The binder covers a surface of a putative HNH endonuclease formed by helices, short strands and the loops beside them. Aliphatic and aromatic side chains make a hydrophobic patch there, bordered by charged residues and exposed backbone groups. The binder is a nanobody (VHH), with residues numbered sequentially along each chain. All structures and binding effects described here are computed predictions, not experimental findings.

Target sequence: MPKQLLPHLEEIQRRYTYDPETGALCWRINQRRAKAGSPAGSVYSNGYLMVYVAGQPTLAHRVAWVLVTGEEPPDVIDHADRNPLNNAWTNLRASSMRLNQGNRTPTRGRKLPMGVREQGNKYAARMTQRGASIHLGTFGTIPEAEAAYRKAKAEYFC

Starting nanobody: EVQLVESGGGVVQPGGSLRLSCAASGFTSSYAAMYWYRQAAGIERELIASINSVGGTKYVDSVKGRFTISRDNSENTMYLQMNSLRAEDTGLYYCARYKPRYFPSPSDFFYWGQGTLVTVSS

Predicted complex (target, then binder):
Amino acid sequence: MPKQLLPHLEEIQRRYTYDPETGALCWRINQRRAKAGSPAGSVYSNGYLMVYVAGQPTLAHRVAWVLVTGEEPPDVIDHADRNPLNNAWTNLRASSMRLNQGNRTPTRGRKLPMGVREQGNKYAARMTQRGASIHLGTFGTIPEAEAAYRKAKAEYFC
Amino acid sequence: EVQLVESGGGVVQPGGSLRLSCAASGFTSSYAAMYWYRQAAGIERELIASINSVGGTKYVDSVKGRFTISRDNSENTMYLQMNSLRAEDTGLYYCARYKPRYFPSPSDFFYWGQGTLVTVSS
């Protein structure tokens, strides 16, 4: 994808529109495979929605950032609910190096929710707060472990 | 730093017109989605109009057909043209832009201006 998006702002604005409340990124133009007003982009194997900018696949949430702020996106934008397809503005966060460590991708390289790891045939929920590792429990399903993580994180983050 | 400064408020009779300005600094306003809110006494701020980065506009029903958003790129300024003003349009008018979220999340999602007062009275 392009290293900077603002040089391509006219193309981005011509092709796409973004609704910050819904997270919808839609075509503004009719093309061979696109109808104006319909959803833009394709979901790639990494789970992210991708659109084209300057003939290159580009993360849709980075295009959304440009369309809302008029500024280059930061190096890292994360999804607060860990759903890479939820591009509502309230779900997109610019990460700082200090704060970003609690919300990075899973440490085992698997597509588990943040704070959730496999432990035998179960799932452990764990979070780091101010350098301390806190075990939140072991659960039979991923949604249960994720719920425990989300609850604990909400209690520690203001 | 992002700053927004509203101006153009005043006292006007019902049926009259006013044009509000929102001078932006610290960003190029024509590149961003921008919003107008208003707040009557004792009521929470309400969204009344928006313009996205590609010039698409939306209005709430109570102002549709009477209010128009526009921009002047050379002055980095957004405008709200208000026609056929009514007593219920009285309030403090704010312009806004979404701001980035960081941990811990901010309590609101907008950069706000200080507001400009519009009074519609006979």
């Amino acid at each position: 994808m392009p290293k900077q998006l603002l040089p391509h702002l006219e193309e981005i604005q011509r092709r796409y529109t973004y609704d910050p409340e819904t997270g919808a990124l839609c075509w503004r133009i009719n093309q061979r495979r696109a109808k104006a007003g319909s959803p833009a982009g394709s979901v790639y194997s990494n789970g992210y929605l991708m659109v084209y900018v300057a003939g290159q696949p580009t993360l849709a949430h980075r295009v959304a950032w440009v369309l809302v702020t008029g500024e280059e996106p930061p190096d890292v934008i994360d999804h607060a609910d860990r759903n890479p397809l939820n591009n509502a503005w309230t779900n997109l966060r610019a990460s700082s190096m200090r704060l970003n460590q609690g919300n990075r991708t899973p440490t085992r390289g698997r597509k588990l929710p943040m704070g959730v790891r496999e432990q035998g045939n179960k799932y452990a929920a764990r979070m780091t707060q101010r350098g301390a590792s806190i075990h939140l429990g072991t659960f039979g399903t991923i949604p249960e472990a994720e719920a425990a993580y989300r609850k604990a994180k909400a209690e520690y983050f203001c | 730093e992002v700053q927004l400064v509203e101006s153009g408020g005043g006292v006007v009779q019902p049926g009259g017109s006013l044009r509000l300005s929102c001078a932006a600094s610290g960003f190029t306003s024509s590149y961003a989605a921008m919003y107008w809110y208003r707040q009557a006494a004792g009521i929470e701020r309400e969204l009344i109009a928006s313009i996205n980065s590609v010039g698409g506009t939306k209005y709430v029903d109570s102002v549709k057909g009477r209010f128009t958003i526009s921009r002047d790129n050379s002055e980095n300024t957004m405008y709200l043209q208000m026609n056929s003003l009514r007593a219920e349009d009285t309030g403090l008018y704010y312009c806004a832009r979404y701001k980035p979220r960081y941990f811990p999340s901010p309590s609101d999602f907008f950069y706000w201006g200080q507001g400009t007062l519009v009074t519609v009275s006979s």

At the start, CDR1 lies along target V68 to G70, CDR2 sits beside target Q13, and CDR3 extends across target W89 to A94. Each design is compared with the parent sequence, the best one up to that point.

## Design 1: S53T

With S53T applied in CDR2, predicted binding is reduced, so serine stays. S53 hydrogen-bonds to target Q13 through its backbone and also bonds to the backbone of target L67. The variant cannot be placed reliably, but threonine's extra methyl group may crowd this site.

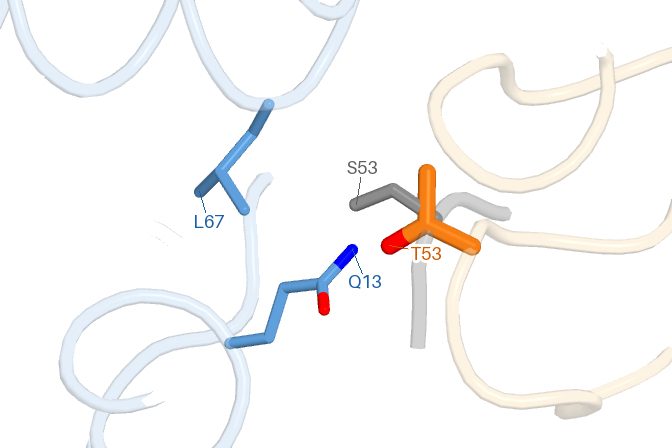
S53T beside target Q13 and L67, with the old side chain gray, the new one orange and target residues blue. Throughout, dashed lines are the polar contacts of just the one model drawn; the description keeps to bonds found in a majority of the models.

## Design 2: N52Y

Owing to N52Y in CDR2, the modelled complex weakens, and the substitution is discarded. N52 only grazes target T17. A tyrosine ring may be too large here, although the variant's uncertain placement leaves the cause open.

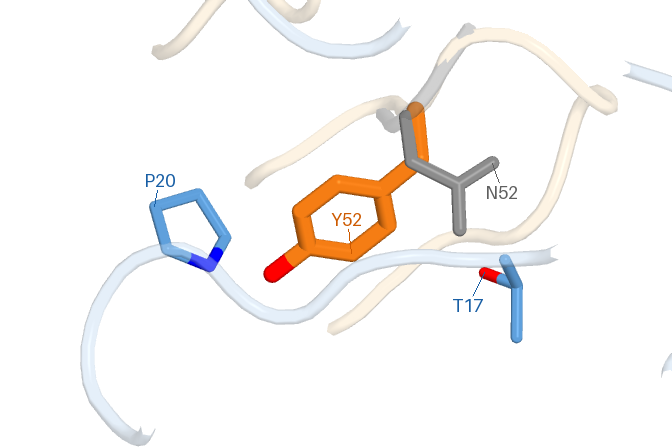
N52Y near target T17 and P20, with the variant overlaid on the parent's pose.

## Design 3: F27H

The F27H variant, altered in CDR1, shows no predicted gain or loss and is not adopted. Histidine rests against target E71, which phenylalanine hardly reaches. Binder Y31 and P100 gain contacts, while A32, A33 and S53 lose some, and these changes plausibly cancel.

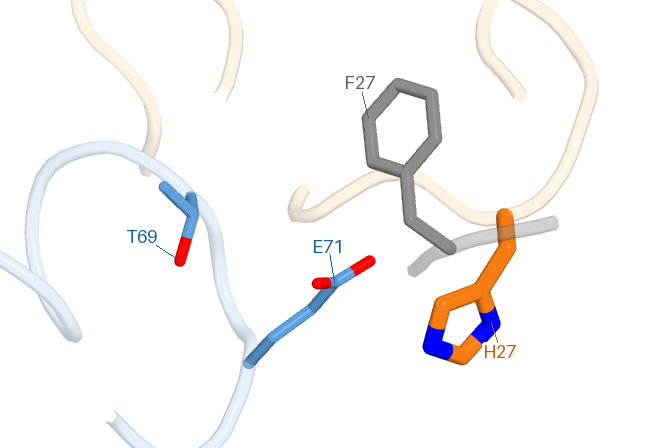
F27H beside target T69 and E71.

## Design 4: R101Y

Judged against the parent sequence, the R101Y variant's predicted hold is looser, so this CDR3 arginine remains. R101 lies against target T90 and R93 and hydrogen-bonds to the target backbone at T90 and A94. No dependable pose emerges for tyrosine, whose rigid ring may be unable to follow arginine's path.

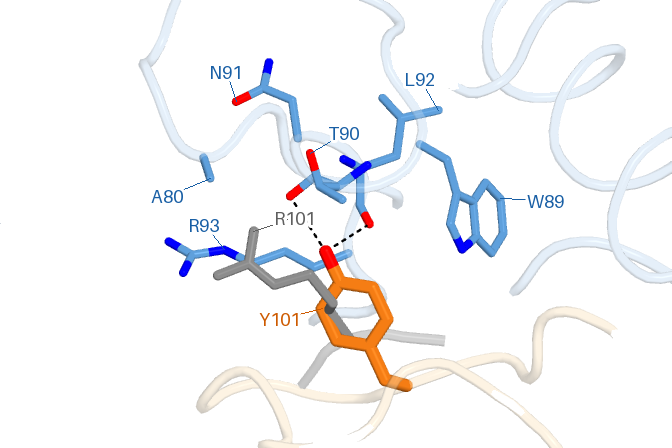
R101Y with target A80 and W89 through R93.

## Design 5: F103G

With F103G applied in CDR3, predicted binding is enhanced, and this design becomes the parent sequence. F103 contacts target R93 and L99, whereas glycine only brushes target R93 and A94. Elsewhere, binder T28 gains a hydrogen bond to target E71, and binder S29 and L47 meet target G70 and R130, respectively, while binder R97 loses its salt bridge to E71. Removing the ring may let the loop settle more comfortably, since local packing does not explain the gain.

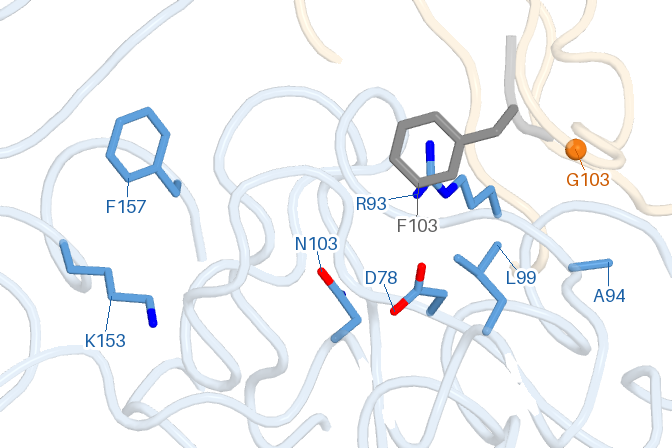
F103G with target residues including R93, A94 and L99.

## Design 6: A32W

Owing to A32W in CDR1, the complex is predicted to weaken greatly, and alanine is retained. In the parent, A32 lightly touches target L67 and V68. The variant's binding geometry is unresolved, but an indole probably needs more room than this position offers.

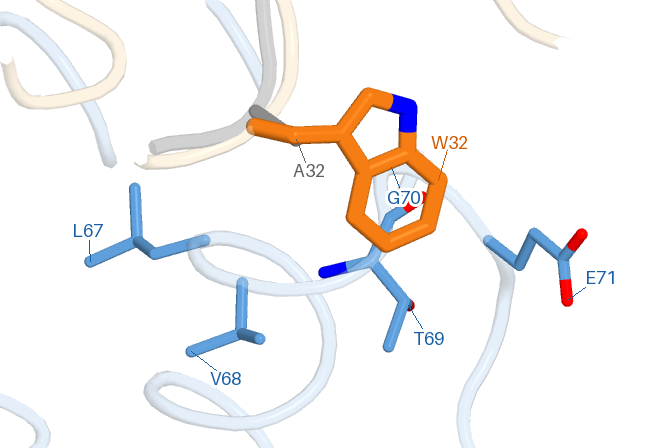
A32W near target L67 through E71, with the variant overlaid on the parent's pose.

## Design 7: V54F

The V54F variant is dropped, as it is expected to bind worse. V54 in CDR2 fits against target Q13 and R28. Compact valine may suit these long polar side chains better than a phenyl ring does, though there is no trustworthy pose to confirm it.

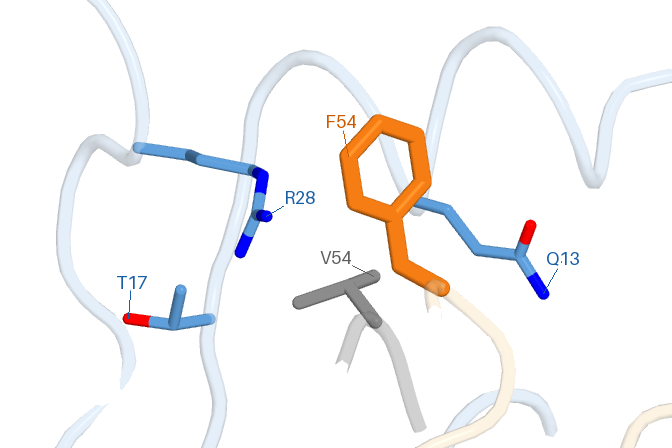
V54F with target Q13, T17 and R28.

## Design 8: S29H

Relative to the parent sequence, the S29H variant has a looser computed hold and is set aside. S29 in CDR1 touches target G70. Histidine keeps that contact, rests on target T69 and hydrogen-bonds to its backbone. Binder S53 also gains a bond to target Q13, while binder L47 leaves target R130. These mostly added contacts do not account for the decline.

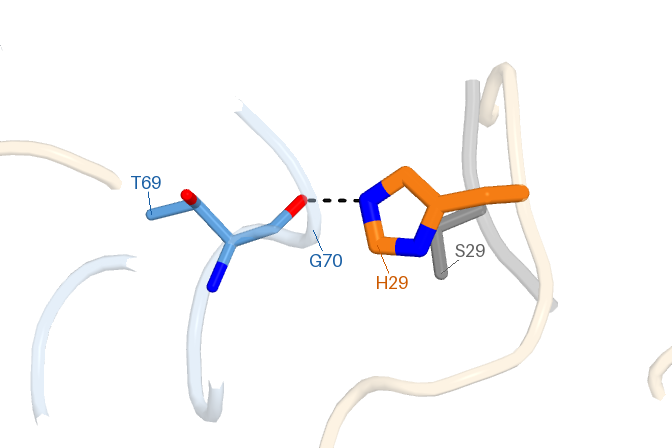
S29H beside target T69 and G70.

## Design 9: P104R

With P104R applied in CDR3, modelled binding is reduced, so proline stays. P104 skims target R93. In a shifted pose, arginine hydrogen-bonds to the backbone of target A80 but lies against positively charged R93. Repulsion or the loss of proline's rigidity may be responsible, even though a similar charge conflict between binder R101 and target R93 is relieved.

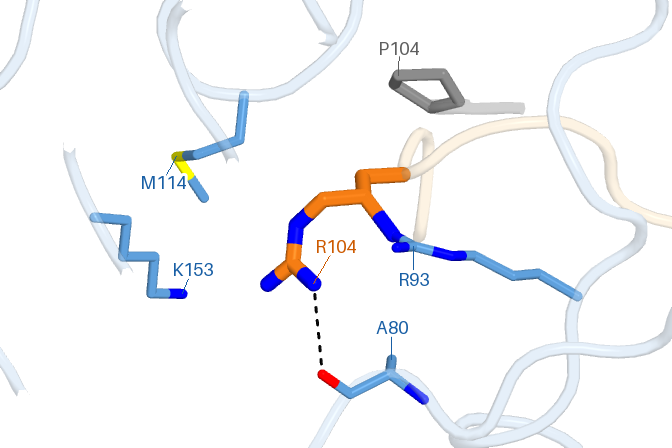
P104R near target A80 and R93, with the parent overlaid on the new pose.

## Design 10: A33M

Owing to A33M in CDR1, the predicted complex strengthens greatly, and the substitution joins F103G in the parent sequence. Alanine scarcely reaches target L67 and V68. Methionine nestles among target Y18, P20, L67 and V68, with a backbone-to-backbone hydrogen bond to V68. Its flexible nonpolar chain probably fills space that alanine leaves empty. The salt bridge from binder R97 to target E71 returns, although binder T28, S29 and K58 lose contacts.

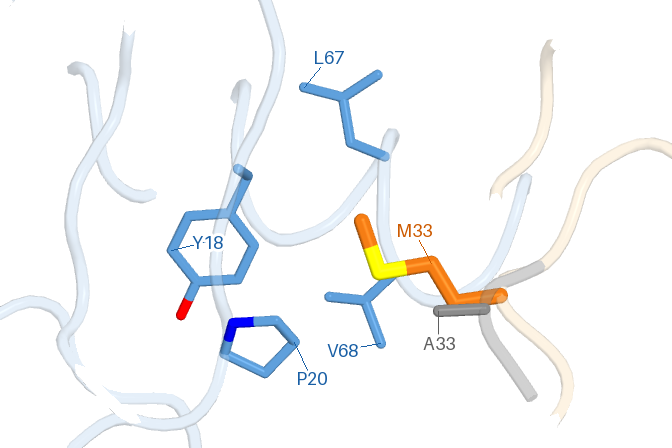
A33M with target Y18, P20, L67 and V68.

## Design 11: A32G

The A32G variant is predicted to bind far worse and is dropped. A32 now rests on target T69, whereas glycine makes only glancing contact with target L67 through G70. The pose shifts and, despite new hydrogen bonds from binder S29 and R97, binder M33 loses target Y18 and L67. Taken with A32W, this suggests that alanine is small enough to fit yet steadies CDR1 better than glycine.

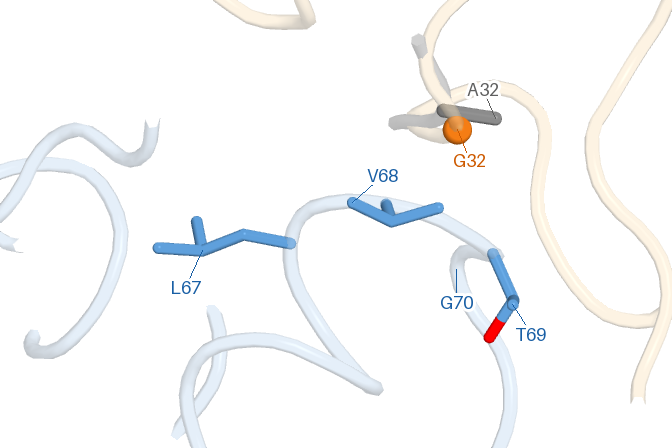
A32G along target L67 through G70, with the parent overlaid on the new pose.

## Design 12: F27Y

Compared with the parent sequence, the F27Y variant's modelled hold is far looser, so phenylalanine remains. Either ring makes only marginal contact with target E71, yet the pose moves. Binder K58 regains a salt bridge to target D19, but binder R97 loses its bridge to E71, and binder M33 leaves target Y18 and L67. The hydroxyl therefore seems to act indirectly, perhaps by repositioning CDR1.

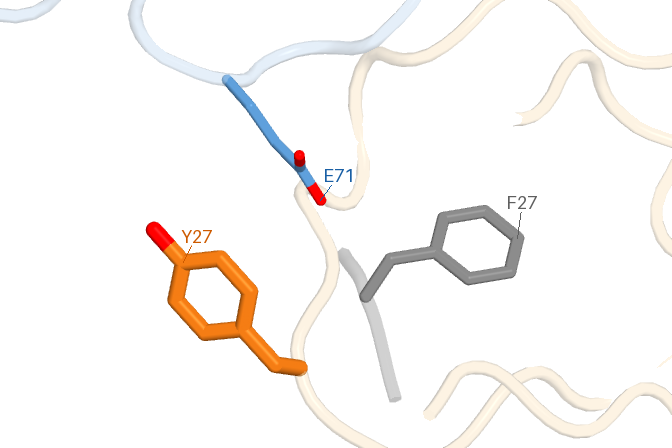
F27Y beside target E71.

## Design 13: Y31R

With Y31R applied in CDR1, binding is expected to be enhanced, and the substitution is carried forward. Arginine keeps tyrosine's contacts with target L9 and G70 and adds a backbone-to-backbone hydrogen bond with G70. Its aliphatic stem may replace the ring's packing while letting the main chain approach more closely. No salt bridge appears that would credit the charge.

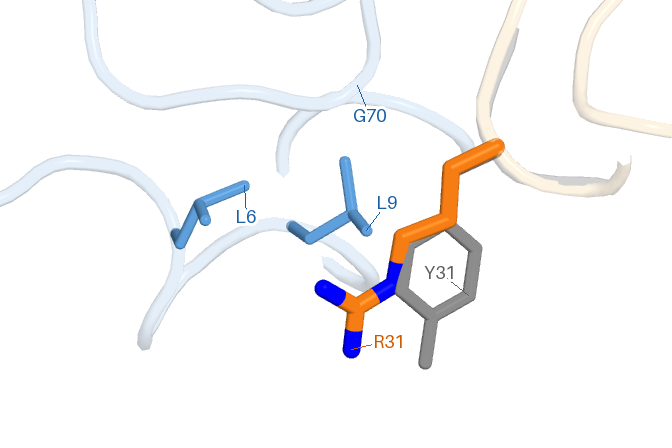
Y31R with target L6, L9 and G70.

## Design 14: S53F

Owing to S53F, the computed complex weakens sharply, and the parent sequence stands. Serine's hydrogen bond to target Q13 gives way to ring contacts with target Q13 and L67, and binder M33 loses L67. The ring appears both to remove a polar interaction and to disturb neighbouring packing.

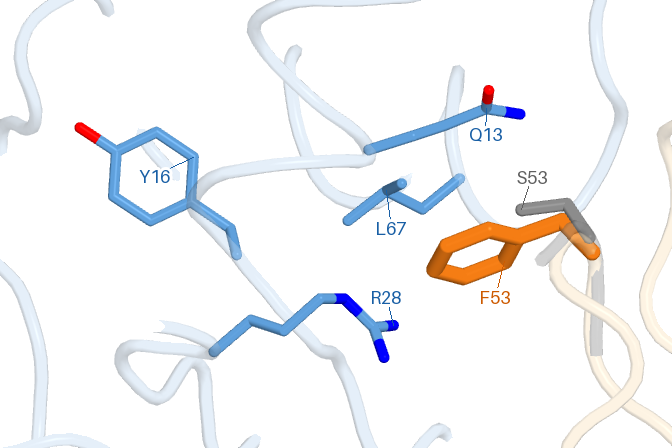
S53F with target Q13, Y16, R28 and L67.

## Design 15: Y98I

The Y98I variant is rejected, with far worse predicted binding. Y98 in CDR3 spans target P20, V68 and W89, but isoleucine misses P20. Binder M33 again loses target Y18 and L67, and a new bond from binder R97 to the target T69 backbone does not compensate. The broad ring probably covers this patch better than a shorter, branched chain.

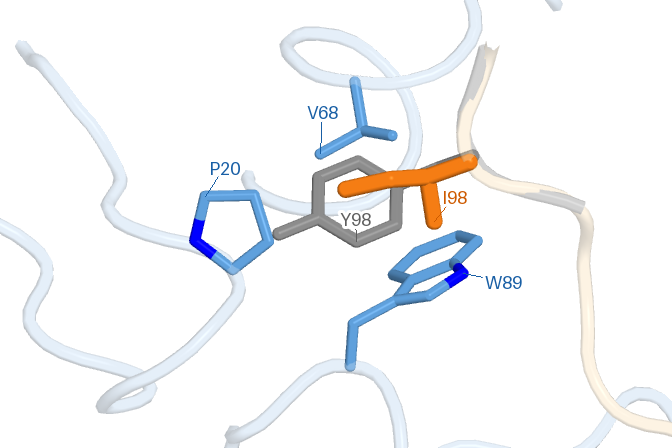
Y98I near target P20, V68 and W89, with the parent overlaid on the new pose.

## Design 16: S53K

Judged against the parent sequence, the S53K variant's predicted hold is far looser, so serine is kept. S53 hydrogen-bonds to target Q13, while the lysine variant has no credible pose. As with threonine and phenylalanine, the likely difficulty is extra bulk at a tight polar site.

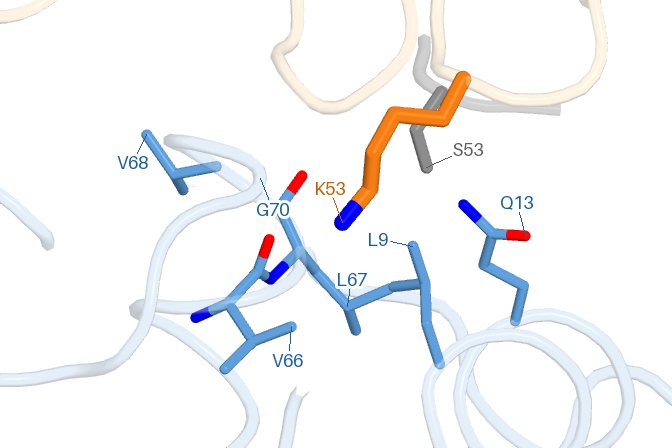
S53K near target L9, Q13 and L67, with the variant overlaid on the parent's pose.

## What the predictions favor

The best design is Y31R+A33M+F103G, which has a confidently modelled interface and is predicted to bind far better than the start.

Final nanobody: EVQLVESGGGVVQPGGSLRLSCAASGFTSSRAMMYWYRQAAGIERELIASINSVGGTKYVDSVKGRFTISRDNSENTMYLQMNSLRAEDTGLYYCARYKPRYGPSPSDFFYWGQGTLVTVSS

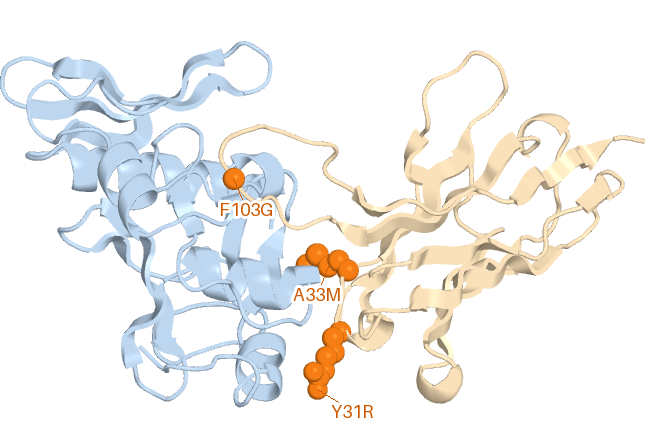
The final complex, with the target pale blue, the binder pale orange and the side chains changed by Y31R+A33M+F103G as orange spheres.

The predictions favor covering the target's hydrophobic patch at Y18, P20, L67, V68 and W89 with a long nonpolar side chain at binder position 33 and an aromatic ring at 98. Several of the largest predicted losses coincide with M33 slipping off part of this patch. Nearby on the binder, the preferred residues are arginine at 31, alanine at 32, a small hydrogen-bonding serine at 53 and compact valine at 54. In CDR3, the favored arrangement has R97 paired with target E71, R101 bonded to the target backbone, and glycine at 103.

The predictions argue against added bulk at binder positions 32 and 52 to 54, glycine at 32, tyrosine at 27 or 101, histidine at 29, and arginine at 104 beside target R93. Extra contacts alone do not ensure better predicted binding, particularly when they come at the expense of the central hydrophobic packing.